Interface edits to an antibody Fv against a STAS/SEC14 domain protein

The site on this STAS/SEC14 domain-containing protein from Undibacterium mixes greasy side chains with charges of both signs and an exposed strand edge. A binder has to cover the nonpolar patches while leaving charged groups and backbone a partner or access to water. Structures and changes in binding are all predictions here, not measurements.

Target: MKTVKNSTVQHAQGAFKQHGRVDMALRGKTISVQACGPFNLELMNALVALEGEFLSSHVGQGPFTEIVEFSGSVLASPEVMVGHAELLKMLKGAGLAHKATAYVIPAHLEGLAFMRPVAIKNYSALDWPFAIFDNLDEANLWIRDFA

Starting Fv: VH: QVQLQESGPGLVKPSETLSLTCTVSGGSISSRRYWWGWIRQPPGKGLEWIGSINSNGNTDYNPSLKSRVTISVDTSKNQFSLKMNSMTAADTAVYYCARTSRYVEINGTAKIFNPLDYWGQGTLVTVSS VL: QSALTQPPSVSGAPGQRVAISCTGSSAKLFKSNKAHWYQQLPRTAPKLLIYGSDKRPSGVPDRFSGSQSGTSASLVITGLQPEDEADYFCQSYISSLYAQVFGTGTKVTVL

H: and L: mark the binder's heavy and light chains, and unprefixed residues belong to the target. Numbering is sequential along each chain. The parent is the best design so far.

At the start, CDR-H3 pairs with the backbone of Ile132 and packs against Phe133 and Trp142. H:Lys111, H:Arg102 and H:Asp60 form salt bridges with Asp134, Asp145 and Arg144, respectively, while CDR-L3 rests on Leu141.

Trial 1. Carrying H:alanine 110 to methionine, the binder is predicted to attach more firmly. This CDR-H3 residue keeps its backbone hydrogen bond to Ile132 and its packing on Phe133, and the longer side chain reaches Ala131. Elsewhere, H:Arg32, H:Asn56 and H:Asn58 gain hydrogen bonds to the backbone of Asp145 or Arg144, while H:Trp35 and H:Arg102 lose contacts. The benefit may come from this rearrangement as well as the added nonpolar contact. The variant becomes the parent.

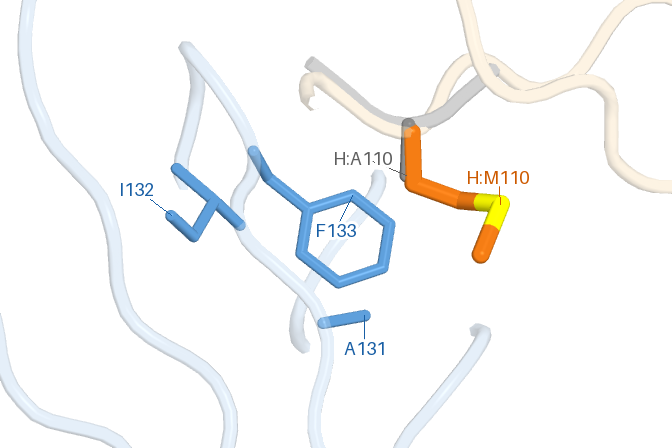
H:alanine 110 to methionine beside Ala131, Ile132 and Phe133, with the old side chain gray, the new one orange and target residues blue. Throughout, dashed lines are the polar contacts of just the one model drawn; the description keeps to bonds found in a majority of the models.

Trial 2. The binder bearing H:arginine 102 to phenylalanine is predicted to engage the target far less tightly than the parent does. In the parent, this CDR-H3 arginine lies near the like charge of Arg144, so removing it might seem helpful. Yet the variant has no reliable binding pose, and the parent's contacts do not explain why.

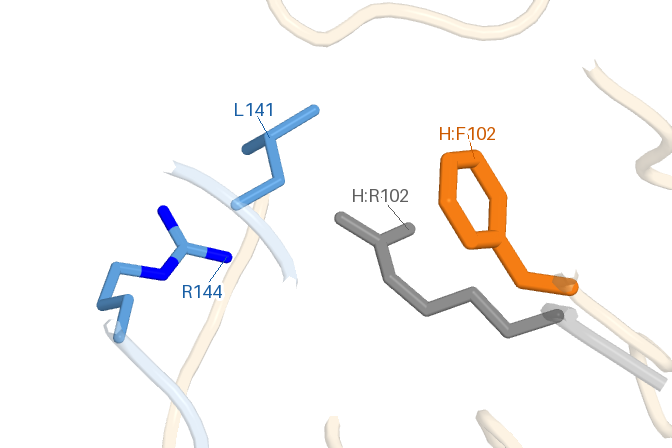
H:arginine 102 to phenylalanine, overlaid on the parent's pose near Leu141 and Arg144.

Trial 3. The variant combining H:arginine 32 to isoleucine, H:aspartate 60 to serine and H:glycine 108 to leucine is a far weaker binder than the parent in the model. It cannot be placed with confidence. The edits remove a CDR-H1 hydrogen bond to the Asp145 backbone and the CDR-H2 salt bridge to Arg144, and add bulk in CDR-H3. Any of these could be responsible.

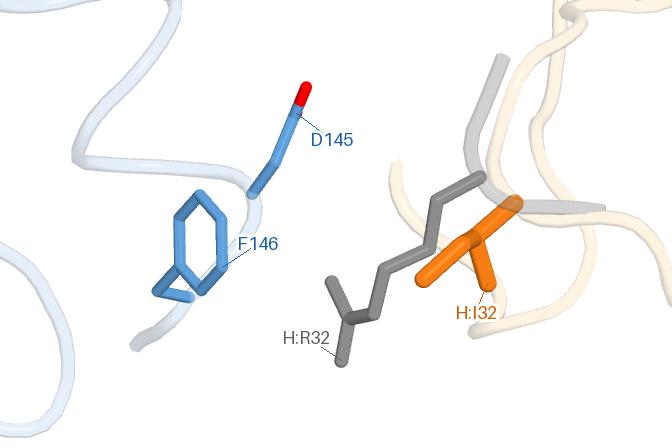
H:arginine 32 to isoleucine, overlaid on the parent's pose beside Asp145 and Phe146.

Trial 4. With H:asparagine 54 to arginine, H:arginine 102 to asparagine and L:tyrosine 93 to tryptophan, the binder is expected to attach far less firmly. No dependable pose emerges. H:Asn54 in CDR-H2 hydrogen bonds to Asp145 in the parent, and arginine could complement that acid but needs much more room. This trial cannot separate its effect from those of the other edits.

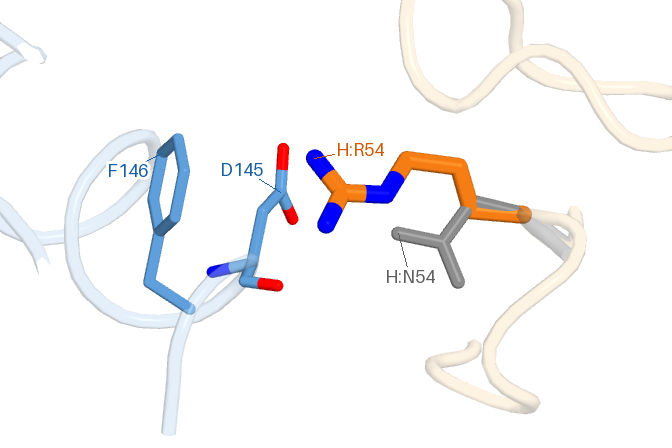
H:asparagine 54 to arginine, overlaid on the parent's pose beside Asp145 and Phe146.

Trial 5. The binder bearing L:tyrosine 93 to tryptophan alone engages the target far less tightly in the prediction. The CDR-L3 tyrosine only grazes Leu141, but the larger ring leaves the complex without a credible pose, perhaps by crowding neighboring loops. This edit could by itself account for the previous result.

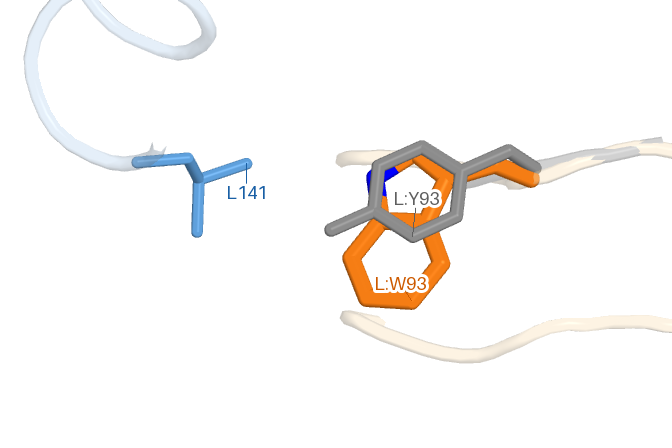
L:tyrosine 93 to tryptophan, overlaid on the parent's pose near Leu141.

Trial 6. The H:glycine 108 to isoleucine variant, set against the parent, is computed to be a far weaker binder. Its placement is uncertain. The glycine brushes Arg116, Ile120 and Ile132, and a branched side chain may lack room there or restrict a backbone shape that CDR-H3 needs.

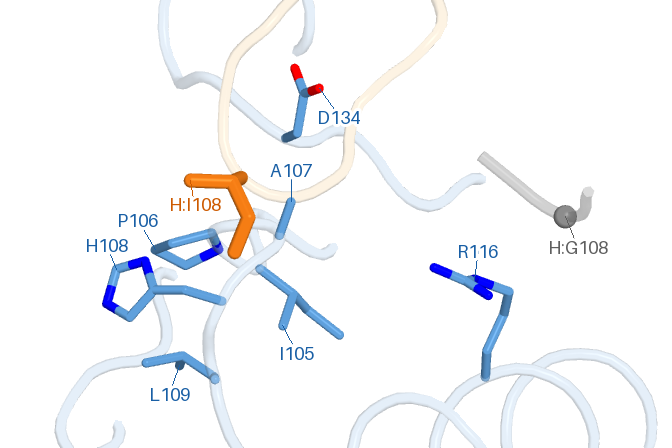
H:glycine 108 to isoleucine, overlaid on the parent's pose near Ile105, Ala107, Arg116 and Asp134.

Trial 7. Carrying H:asparagine 107 to tyrosine, the binder should attach far less firmly, according to the model. There is no trustworthy pose. This CDR-H3 asparagine hydrogen bonds to Arg116 through its backbone, which tyrosine could also do. Asparagine readily adopts unusual turn conformations, so the cost may lie in loop shape.

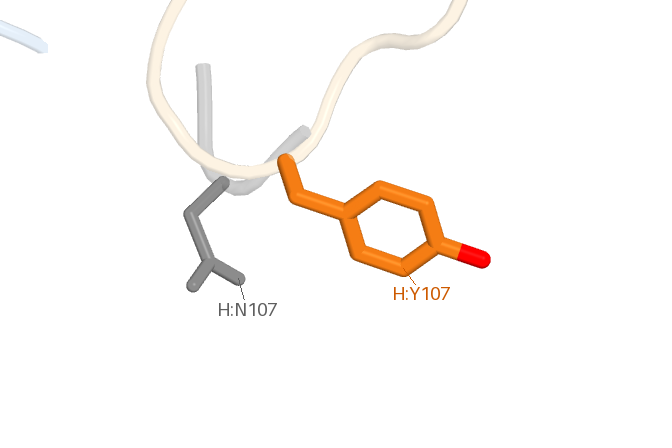
H:asparagine 107 to tyrosine, with no target residue close enough to be drawn.

Trial 8. The binder bearing H:tyrosine 103 to arginine, H:asparagine 107 to isoleucine and H:lysine 111 to arginine, all in CDR-H3, is predicted to engage far less tightly. Its pose is unresolved. In the parent, H:Tyr103 packs on Trp142 and hydrogen bonds to Asp145, while H:Lys111 pairs with Asp134 and Glu138. Arginine preserves the charge at H:111, but the lost aromatic ring or the altered turn could outweigh that.

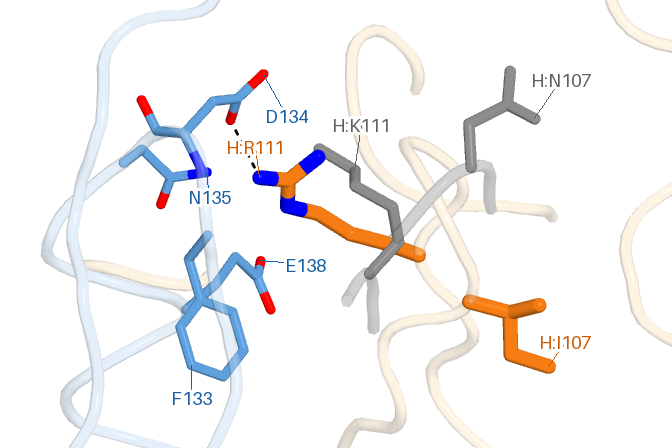
H:lysine 111 to arginine and H:asparagine 107 to isoleucine, with Phe133, Asp134, Asn135 and Glu138.

Trial 9. The variant with H:arginine 102 to leucine and H:methionine 110 to phenylalanine is a far weaker predicted binder than the parent. The model finds no convincing arrangement. A rigid ring may fit against Ala131 and Phe133 less easily than methionine, but replacing H:Arg102 has already proved costly on its own, so the ring cannot be singled out.

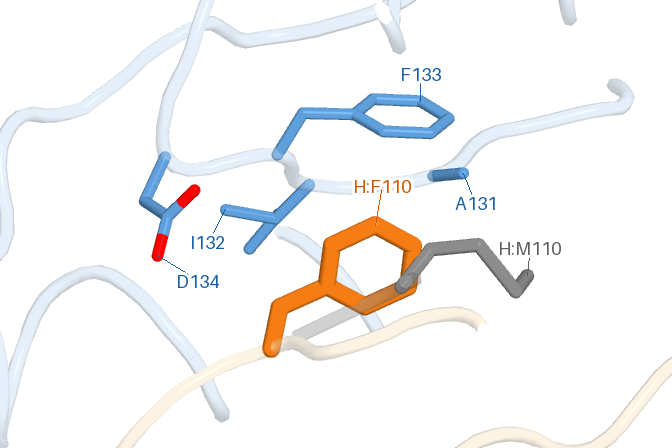
H:methionine 110 to phenylalanine, overlaid on the parent's pose along Ala131, Ile132, Phe133 and Asp134.

Trial 10. Carrying H:asparagine 58 to isoleucine and H:isoleucine 106 to glutamate, the binder is expected to attach more firmly. In CDR-H2, H:58 trades a hydrogen bond to the Arg144 backbone for light contact with Arg144, Asp145 and Ala147. H:106 in CDR-H3 has no steady target contact before or after. H:Asn54 gains a hydrogen bond to the Asp145 backbone as H:Arg32 loses one, and L:Tyr98 packs on Arg144. These shifts do not clearly explain the gain or assign it to either edit. Both are carried forward.

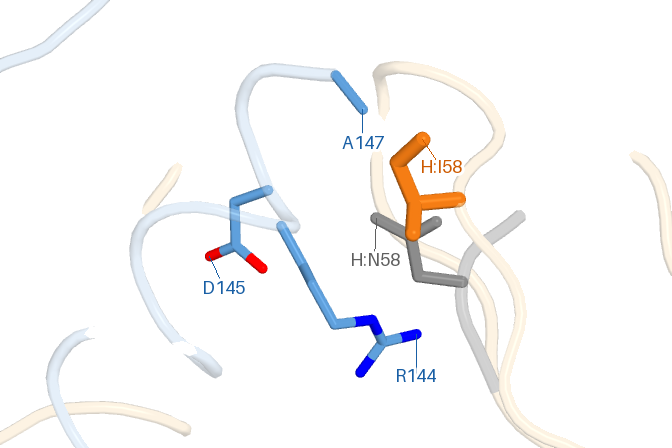
H:asparagine 58 to isoleucine beside Arg144, Asp145 and Ala147.

Trial 11. The binder bearing H:threonine 100 to valine, H:threonine 109 to isoleucine and H:methionine 110 to alanine is predicted to engage far more tightly than the parent does. Where H:Thr109 packs only on Phe133, isoleucine also covers Arg116, Ile132 and Asp134. H:Ala110 gives up Ala131 but keeps the backbone bond to Ile132, and H:100 stays out of steady contact. H:Arg32 and H:Ile112 add packing and H:Arg102 regains the Leu141 backbone, while H:Tyr103 loses Asp145 and H:Lys111 loses Glu138. Broader packing at H:109 is a plausible cause, though it is not isolated. All three edits enter the parent.

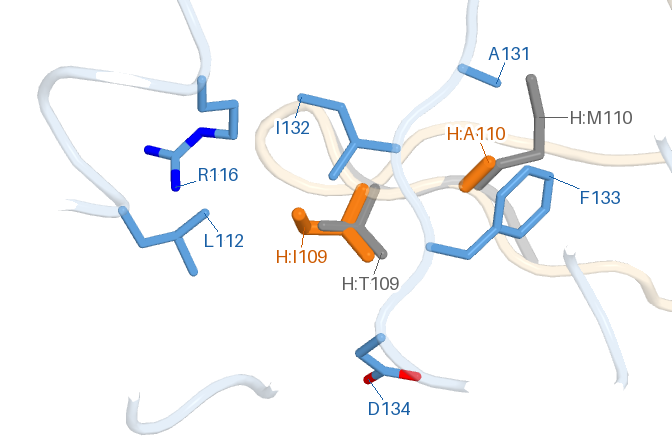
H:threonine 109 to isoleucine and H:methionine 110 to alanine, with Leu112, Arg116 and Ala131 through Asp134.

Trial 12. The H:isoleucine 109 to leucine variant is roughly equivalent to the parent in predicted binding. Leucine still packs on Arg116, Phe133 and Asp134, though not Ile132. Aliphatic bulk of this size seems to matter more than where it branches. The parent keeps isoleucine.

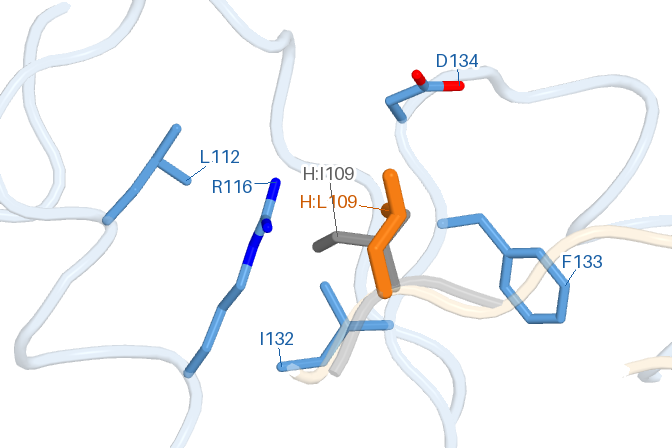
H:isoleucine 109 to leucine among Leu112, Arg116, Ile132, Phe133 and Asp134.

Trial 13. Carrying H:isoleucine 109 to phenylalanine, the binder attaches less firmly in the model. The ring retains Ile132, Phe133 and Asp134 and reaches Ala107 and Leu112, but leaves Arg116. H:Asn107 also loses its backbone bond to Arg116, and H:Ile58 comes off Ala147. The larger side chain appears to buy new contacts by disturbing the loop's seat.

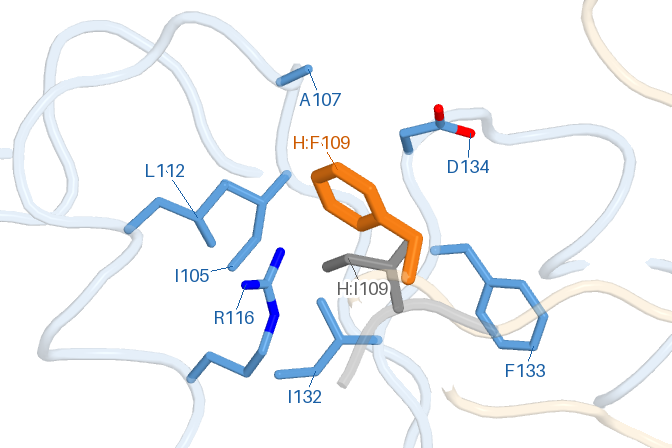
H:isoleucine 109 to phenylalanine among Ala107, Leu112, Arg116, Ile132, Phe133 and Asp134.

Trial 14. The binder bearing H:isoleucine 58 to proline, H:arginine 102 to threonine and H:glycine 108 to aspartate is computed to engage far less tightly. No pose is well supported. Threonine cannot replace the H:Arg102 salt bridge to Asp145, proline constrains a residue that packs on Asp145 and Ala147, and aspartate takes away glycine's flexibility. Their separate costs are unknown.

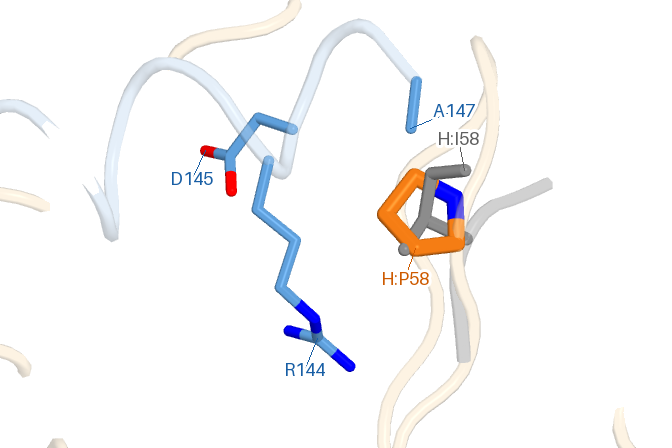
H:isoleucine 58 to proline, overlaid on the parent's pose beside Arg144, Asp145 and Ala147.

Trial 15. The variant with H:glycine 108 to leucine and H:isoleucine 109 to leucine, set against the parent, is a far weaker predicted binder. H:Leu108 packs on and hydrogen bonds to Arg116, but H:Leu109 shifts off Arg116 and Phe133 toward Ala107. H:Lys111 regains Glu138, while H:Arg32 loses Pro129 and H:Trp35 and H:Asn54 lose contacts with Asp145. Since H:Leu109 alone is neutral, the damage probably comes from replacing the glycine.

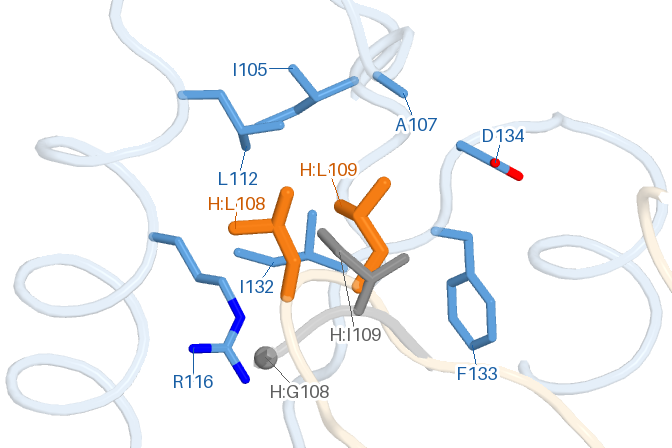
H:glycine 108 to leucine and H:isoleucine 109 to leucine, with Ala107, Arg116, Ile132, Phe133 and Asp134.

Trial 16. With H:asparagine 56 to leucine, H:aspartate 60 to glutamate and L:tyrosine 93 to asparagine, the binder is predicted to attach far less firmly. H:Leu56 in CDR-H2 packs on Asp145 in place of hydrogen bonding to its backbone. H:Glu60 loses the Arg144 salt bridge despite keeping the charge, and L:Asn93 leaves Leu141. H:Trp35 also loses Asp145, and new hydrogen bonds to it from H:Arg32 and H:Tyr103 apparently do not compensate. No single edit can be blamed.

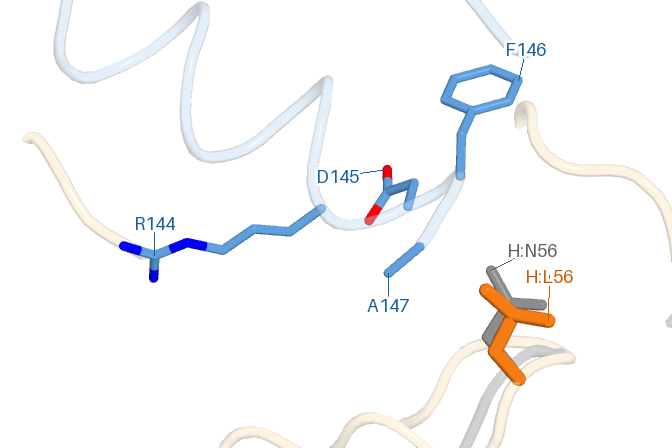
H:asparagine 56 to leucine, with the parent overlaid on the new pose beside Arg144 through Ala147.

The best design comes from trial 11. It differs from the start by H:Ile58, H:Val100, H:Glu106 and H:Ile109, and is predicted to bind far more strongly, with a confidently modelled interface.

Final Fv: VH: QVQLQESGPGLVKPSETLSLTCTVSGGSISSRRYWWGWIRQPPGKGLEWIGSINSNGITDYNPSLKSRVTISVDTSKNQFSLKMNSMTAADTAVYYCARVSRYVEENGIAKIFNPLDYWGQGTLVTVSS VL: QSALTQPPSVSGAPGQRVAISCTGSSAKLFKSNKAHWYQQLPRTAPKLLIYGSDKRPSGVPDRFSGSQSGTSASLVITGLQPEDEADYFCQSYISSLYAQVFGTGTKVTVL

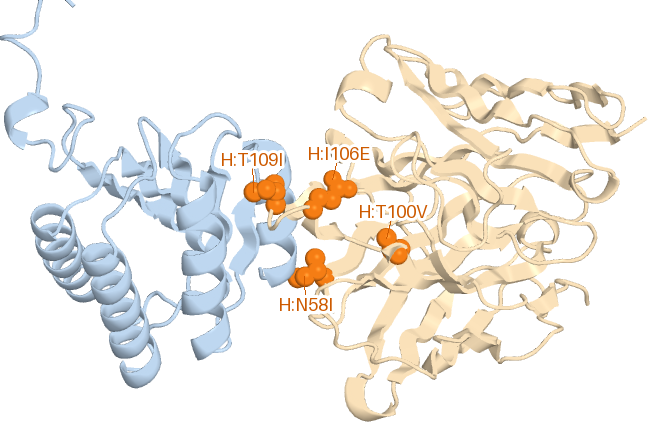
The final complex, with the target pale blue, the binder pale orange and side chains that differ from the start as orange spheres.

Along the target's strand, the predictions favor isoleucine or leucine at H:109, packed against Arg116, Phe133 and Asp134, beside an H:110 backbone bonded to Ile132. Alanine suffices at H:110 in that setting. H:Asn107 and H:Gly108 are best retained, probably for loop shape, and H:Lys111 supplies a positive partner for Asp134.

On the C-terminal helix, they favor nonpolar cover for Leu141 and Trp142 from H:Ile112, H:Tyr103, L:Tyr93 and L:Tyr98. Arg144 pairs with the short acid H:Asp60, and Asp145 with H:Arg102 and the hydrogen bond donors H:Trp35, H:Asn54 and H:Asn56, although most of these positions are never tested alone. The changes to avoid are a side chain at H:108, large rings at H:107 or H:109, tryptophan at L:93 and replacement of H:Arg102.